# Nanobody mutations at the MoaC interface

The starting design is a 122-residue nanobody (VHH) that sits across a helix, a loop and a strand of its target, cyclic pyranopterin monophosphate synthase MoaC from an Elusimicrobiota bacterium. All structures here are computer models, and all binding effects are predicted from them rather than measured.

Target sequence: MIDISKKKITKRRAVAEGIIILTPQIINDIKNKKVPKGDVLSFAESAALLAVKNTPNVLPHCHPVKITKAKLNFEIKNDSIKVSCEVEGFDRTGFEMEALYGVAVSLLTIYDMCKVYKKEIKISQIYLKEKSK

Starting nanobody: QVQLQESGGGLVQAGGSLRLSCAASGTISSDYSMGWYRQAPGKEREFVATIFSRGSTLYADSVKGRFTISRDNAKNTVYLQMNSLKPEDTAVYYCAVRLHDYGDTYSSELYWGQGTQVTVSS

Numbering is sequential along each chain and follows no antibody scheme. In the nanobody's CDR2, Phe52 rests on the target helix at Ser42, Phe43 and Ser46, while Ser53 and Arg54 hydrogen-bond to the preceding target loop. In CDR3, Asp104 and Tyr106 pair backbone to backbone with target strand residues Ile76 and Phe74. Salt bridges join nanobody Asp31 to target Lys33 and nanobody Arg98 to target Glu45.

Each round mutates the parent sequence, meaning the best nanobody so far, and is judged against it.

## Round 1: Ser53Thr

Ser53Thr scores about level with the parent sequence and is not kept. In CDR2, Ser53 hydrogen-bonds to target Asp39 through both backbone and side chain. Threonine retains only the backbone bond, which suggests that the side-chain bond adds little.

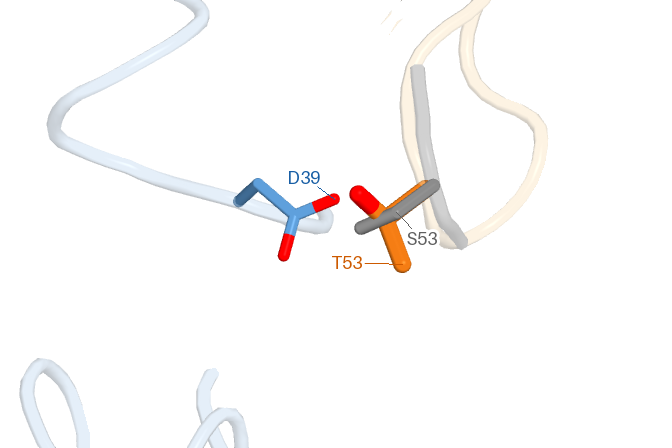
Ser53Thr beside target Asp39, with the old side chain in gray, the new one in orange and the target in blue. These views use one predicted model apiece and draw its polar contacts as dashes; the description keeps to bonds found in a majority of the models.

## Round 2: Thr57Leu + Leu58Ala + Tyr102Asn

Thr57Leu + Leu58Ala + Tyr102Asn is computed to be strongly unfavorable and is dropped. In the parent sequence, Thr57 grazes target Phe43, Leu58 covers target Leu50, and Tyr102 lies against target Lys33. The variant cannot be placed reliably. Lost packing surface at positions 58 and 102 is a plausible cause, but the mutations cannot be separated.

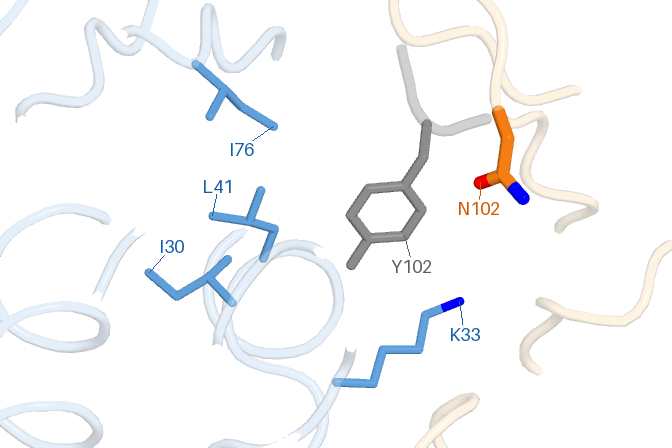
Tyr102Asn, overlaid on the parent pose, near target Ile30, Lys33, Leu41 and Ile76.

## Round 3: Phe52Thr + Tyr102Phe

Phe52Thr + Tyr102Phe scores far below the parent sequence, which stays. The model finds no dependable orientation for this variant. Phenylalanine preserves the ring that meets target Lys33, whereas threonine removes the one covering target Ser42, Phe43 and Ser46. That makes Phe52Thr the likelier cause, although it is not tested alone.

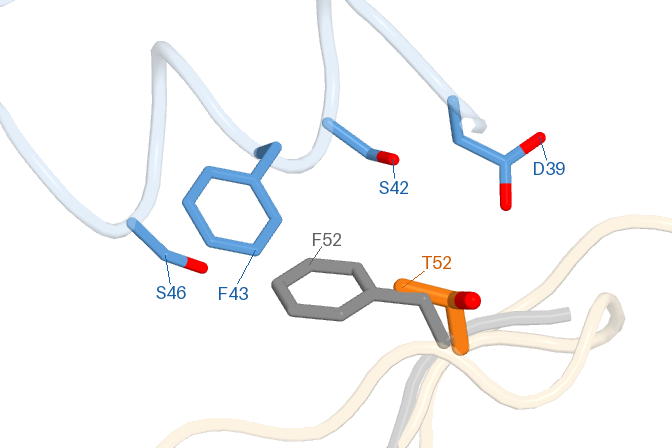
Phe52Thr, overlaid on the parent pose, with target Asp39, Ser42, Phe43 and Ser46.

## Round 4: Tyr102Ser

Tyr102Ser is computed to be unfavorable and is set aside. The CDR3 tyrosine leans on target Lys33, but serine makes no lasting contact. Its neighbors adjust: nanobody Tyr106 loses its contacts with target Glu45 and its packing against target Ser42. New hydrogen bonds to Ser42 and a salt bridge from nanobody Asp104 to target Lys31 apparently do not make up for these losses.

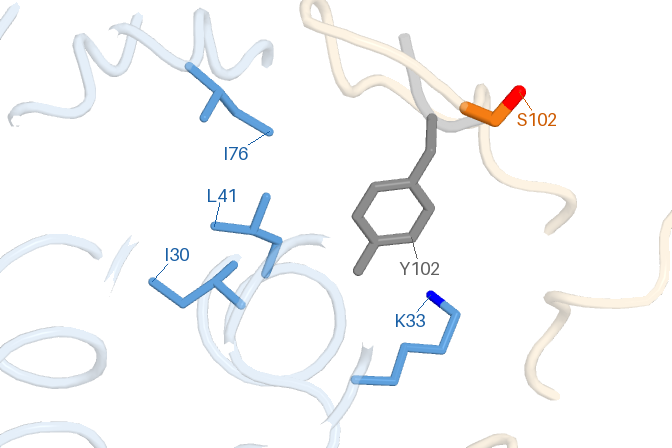
Tyr102Ser with target Ile30, Lys33, Leu41 and Ile76.

## Round 5: Arg54Leu + Ser56Ala + His100Ile

With Arg54Leu + Ser56Ala + His100Ile, the design scores far below the parent sequence and is discarded. Arg54 normally hydrogen-bonds to the backbone of target Lys33, Val35 and Gly38, while Ser56 touches target Phe43 and His100 touches target Ser42. The variant's placement is uncertain. A leucine side chain cannot donate hydrogen bonds, which offers one explanation, but this round isolates no single mutation.

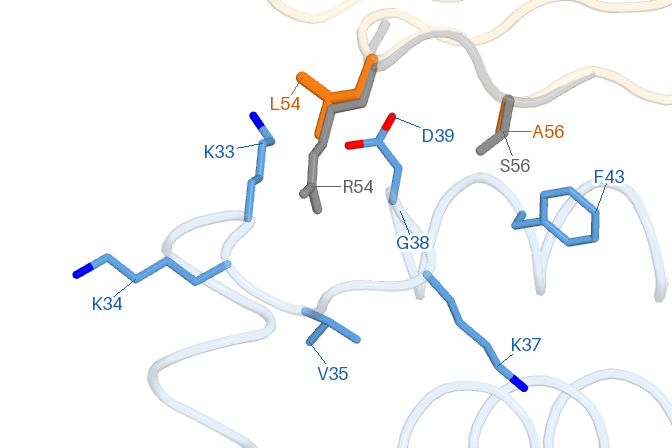
Arg54Leu and Ser56Ala, overlaid on the parent pose, near target Lys33, Val35, Gly38, Asp39 and Phe43.

## Round 6: Ser56Met + Thr105Asn + Tyr106Met

Ser56Met + Thr105Asn + Tyr106Met is computed to be very unfavorable, so the parent sequence stands. Before mutation, Ser56 meets target Phe43, Thr105 meets target Asn73, and Tyr106 lies among target Leu41, Ser42, Glu45 and Phe74. No trustworthy complex emerges afterward. Flexible methionine may fill the space between helix and strand less well than a flat ring, though the other mutations could contribute.

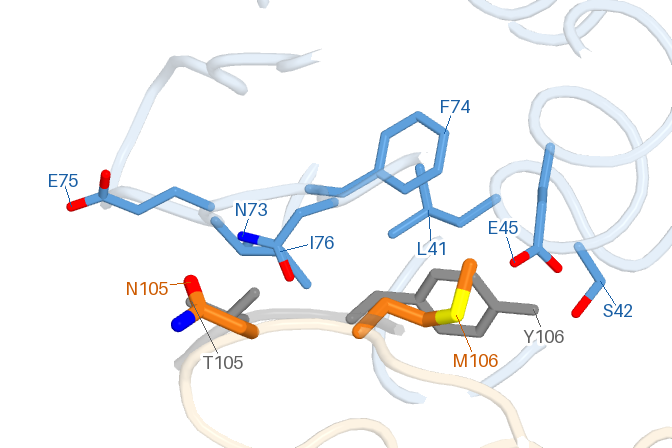
Tyr106Met and Thr105Asn with target Leu41, Ser42, Glu45, Asn73 and Phe74.

## Round 7: Ser56Asn + Tyr102Trp + Tyr106Trp

Ser56Asn + Tyr102Trp + Tyr106Trp scores above the parent sequence and replaces it. Where Tyr102 touches target Lys33, Trp102 settles against target Ile30, Lys31, Leu41 and Ile76, a mostly hydrophobic patch suited to a broad indole ring. Trp106 keeps the tyrosine's packing and its backbone bond to target Phe74, but gives up the hydrogen bond to target Glu45. Position 56 trades packing against target Phe43 for a hydrogen bond to the target Lys37 backbone. Burial of the hydrophobic patch may explain the gain, but the credit belongs to the three mutations together.

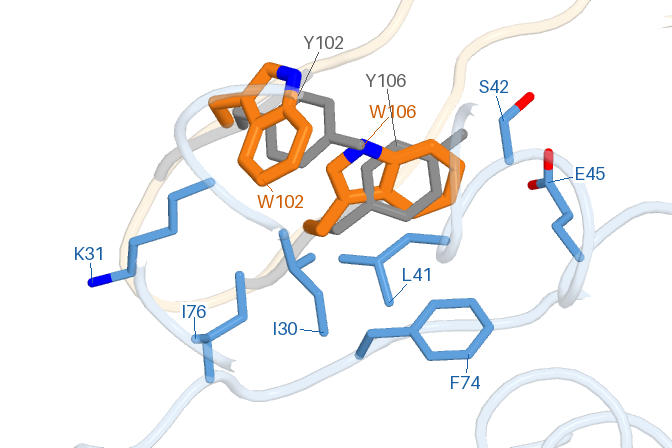
Tyr106Trp and Tyr102Trp among target Ile30, Lys31, Leu41, Ser42, Glu45, Phe74 and Ile76.

## Round 8: Ser53Arg + Arg54Lys + Thr105Val

Ser53Arg + Arg54Lys + Thr105Val scores below the new parent sequence and is not adopted. Lys54 preserves the positive charge and the bond to the target Lys33 backbone, but loses those to target Val35 and Gly38. Its single amino group probably cannot span the loop as arginine's guanidinium does. Meanwhile, Arg53 keeps only the backbone bond to target Asp39 and Val105 adds contact with target Glu75, so the cause is not isolated.

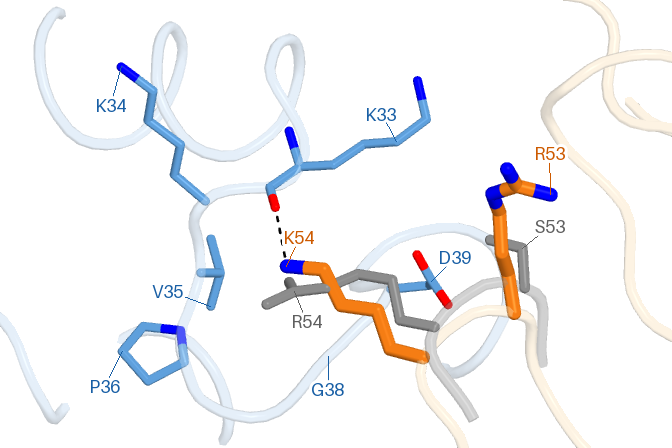
Arg54Lys and Ser53Arg beside target Lys33, Val35, Gly38 and Asp39.

## Round 9: Ser33Asp

Ser33Asp is computed to be roughly neutral, leaving the parent sequence unchanged. This CDR1 serine only brushes target Ser42, whereas aspartate hydrogen-bonds to it, and nanobody Arg98 gains a bond to target Ser46. However, the new negative charge sits near target Asp39, and nanobody Trp102 loses contact with target Ile30. The gains and costs seem to cancel.

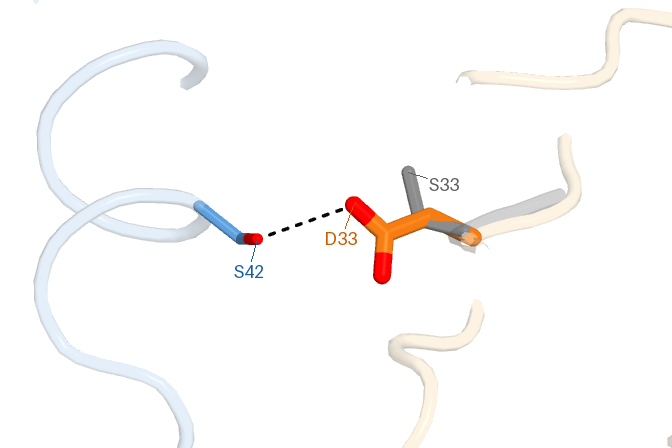
Nanobody Ser33Asp next to target Ser42.

## Round 10: His100Ile

His100Ile is computed to be favorable and is carried forward. In the parent sequence, this CDR3 histidine hydrogen-bonds to target Ser42. Isoleucine hardly reaches that residue, while nanobody Phe52 gains packing against target Asp39. These contacts do not clearly explain the improvement. The result does suggest that His100Ile is not the problem in round 5, although the background differs.

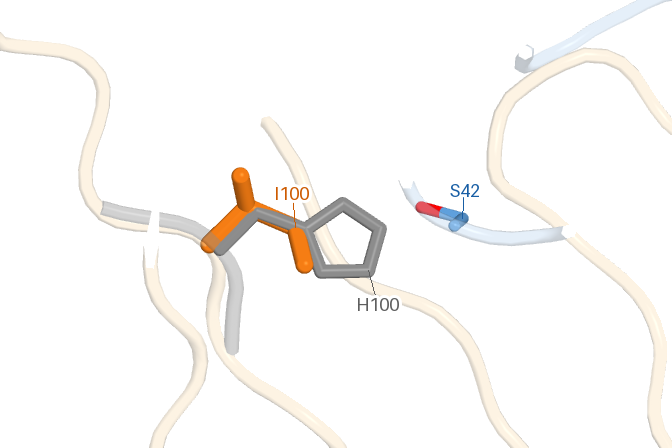
His100Ile beside target Ser42.

## Round 11: Ser107Thr

Ser107Thr scores much the same as the parent sequence and is not retained. The CDR3 serine skims target Lys71 and Asn73, and threonine hydrogen-bonds to both. The backbone of nanobody Arg45 also gains a bond to target Lys53. Such polar contacts may bring little net benefit because they replace bonds to water.

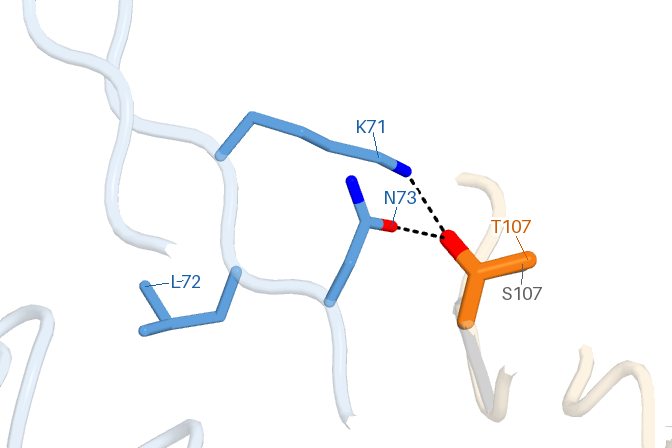
Ser107Thr alongside target Lys71, Leu72 and Asn73.

## Round 12: Ser53Val + Arg54Gly

The pair Ser53Val + Arg54Gly scores far below the parent sequence and is dropped. Val53 touches target Lys33 in place of the serine's backbone bond to target Asp39, and Gly54 maintains none of the arginine's loop contacts. Nanobody Phe52 and Trp102 also lose some packing. This CDR2 pair therefore appears to help seat the wider interface.

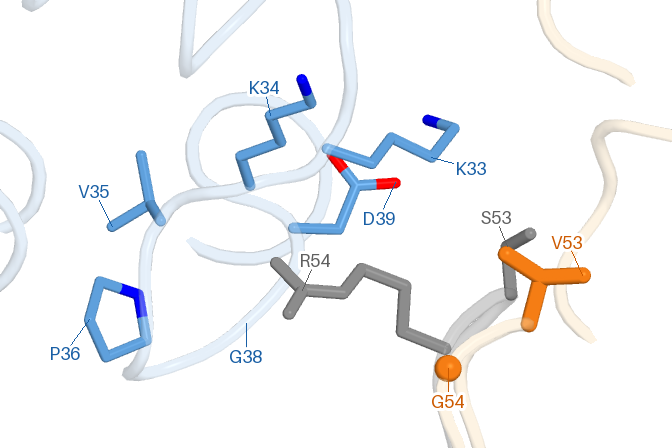
Arg54Gly and Ser53Val near target Lys33, Val35, Gly38 and Asp39.

## Round 13: Arg54Val + Asn56Arg + Ser107Asp

Arg54Val + Asn56Arg + Ser107Asp is computed to be highly unfavorable and is rejected. The variant has no well-defined position on the target. Valine lacks the hydrogen-bond donors of Arg54, and Arg56 puts a long, charged side chain where asparagine meets target Lys37 and Phe43. Either could disrupt CDR2, and an effect of Asp107 near target Lys71 and Asn73 cannot be excluded.

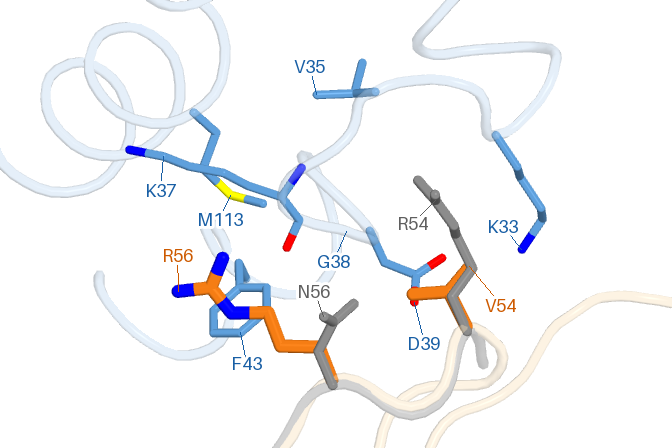
Arg54Val and Asn56Arg, overlaid on the parent pose, with target Lys33, Val35, Lys37, Gly38, Asp39 and Phe43.

## Round 14: Arg54Leu

On its own, Arg54Leu scores far below the parent sequence and is not kept. Leucine still lies against target Lys33, Gly38 and Asp39, but the hydrogen bonds to the loop backbone vanish, as does the bond from its own backbone to Asp39. Since the packing partners remain, the arginine's value seems to lie in its polar head, which is well suited to backbone carbonyls.

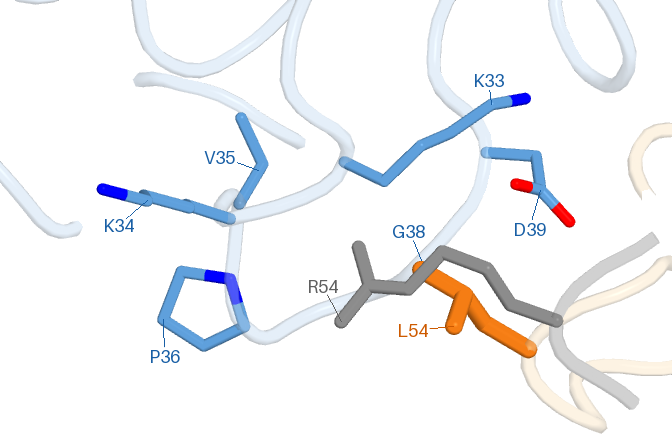
Arg54Leu against target Lys33, Val35, Gly38 and Asp39.

## Round 15: Thr57Pro + Asp101Tyr

Thr57Pro + Asp101Tyr scores above the parent sequence, and both mutations are carried forward. Position 57 only grazes target Phe43 before and after, and position 101 has no persistent target contact in either form. Nanobody Asn56 even loses its bond to target Lys37, so the contacts do not account for the gain. Proline might stiffen CDR2, or tyrosine might alter the preferred shape of CDR3.

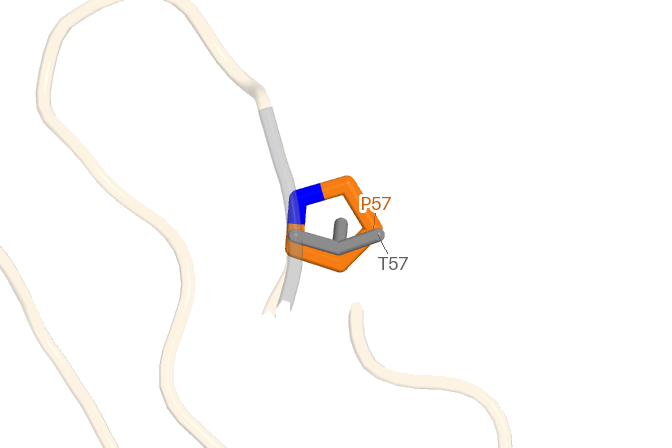
Thr57Pro, with no target residue close enough to be drawn.

## Round 16: Phe52Asn + Arg98Tyr + Trp106Arg

Together, Phe52Asn + Arg98Tyr + Trp106Arg are computed to be strongly unfavorable and are discarded. The mutations remove the Phe52 ring from the target helix, the Arg98 salt bridge to target Glu45, and the Trp106 ring between target Leu41 and Phe74. The model cannot settle on an arrangement, plausibly because several central contacts go at once.

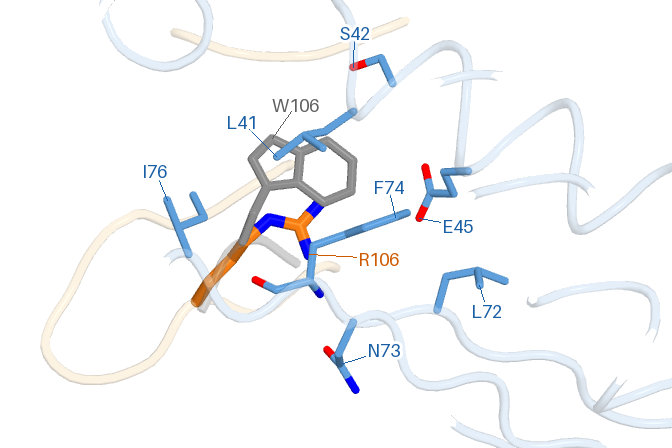
Trp106Arg, overlaid on the parent pose, among target Leu41, Ser42, Glu45 and Phe74.

## Round 17: Asp31Met

Asp31Met scores far below the parent sequence, which remains in place. In CDR1, Asp31 forms a salt bridge with target Lys33 that uncharged methionine cannot reproduce. This mutation alone leaves the nanobody without a reliable placement, suggesting that the charge pair helps to orient it.

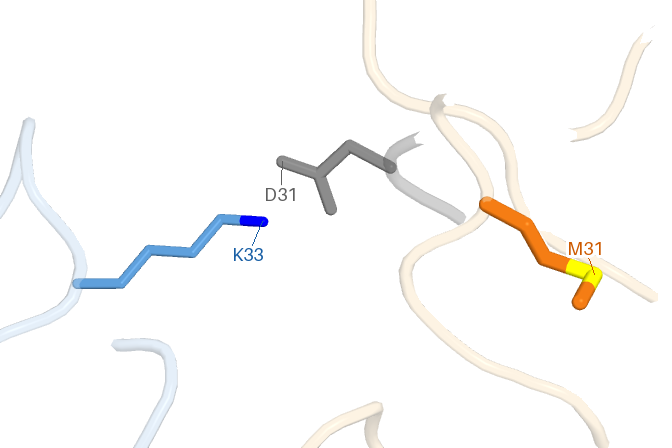
Asp31Met beside target Lys33.

## Round 18: Phe52Trp + Arg54Phe + Asp104Ile

Phe52Trp + Arg54Phe + Asp104Ile is computed to be very unfavorable and is not adopted. No convincing complex is modelled. Phenylalanine cannot supply the side-chain bonds that Arg54 makes to the target loop, a likely cause given round 14. The larger ring at position 52 might also crowd the target helix, and Ile104 might disturb the backbone pairing with target Ile76.

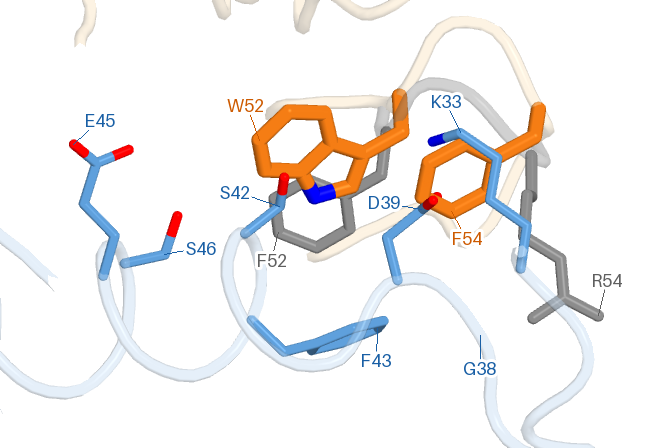
Arg54Phe and Phe52Trp, overlaid on the parent pose, with target Lys33, Gly38, Asp39, Ser42, Phe43 and Ser46.

## The final design

The best design carries Ser56Asn + Thr57Pro + His100Ile + Asp101Tyr + Tyr102Trp + Tyr106Trp, from rounds 7, 10 and 15. It scores far above the starting design, and its interface is predicted with confidence.

Final nanobody: QVQLQESGGGLVQAGGSLRLSCAASGTISSDYSMGWYRQAPGKEREFVATIFSRGNPLYADSVKGRFTISRDNAKNTVYLQMNSLKPEDTAVYYCAVRLIYWGDTWSSELYWGQGTQVTVSS

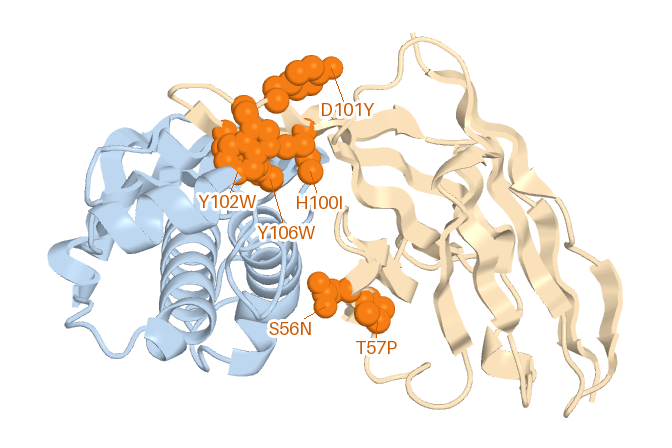
The whole final complex, with the target in pale blue, the nanobody in pale orange and the side chains that differ from the start as orange spheres.

## What MoaC wants from a binder

At the target loop from Lys33 to Asp39, the predictions favor precise polar contacts: arginine at nanobody position 54 to bond with the loop backbone, and aspartate at 31 to pair with target Lys33. Single mutations support both choices.

Elsewhere they favor large aromatic side chains. Nanobody Trp102 covers the patch formed by target Ile30, Leu41 and Ile76, Trp106 lies between helix and strand, and Phe52 rests on the helix. Nanobody Arg98 complements target Glu45, while the CDR3 backbone pairs with target Phe74 and Ile76. The evidence for positions 52, 98 and 106, and for tryptophan over tyrosine at 102, comes only from combined mutations. Residues with little direct contact also matter, as the predictions prefer isoleucine at 100 and the pair Pro57 and Tyr101.

The predictions argue against replacing nanobody Arg54, even in a variant that keeps its charge, against a hydrophobic substitute for Asp31, and against trading the aromatic rings for small or polar side chains. Extra hydrogen bonds from nanobody positions 33 and 107 bring no clear computed benefit.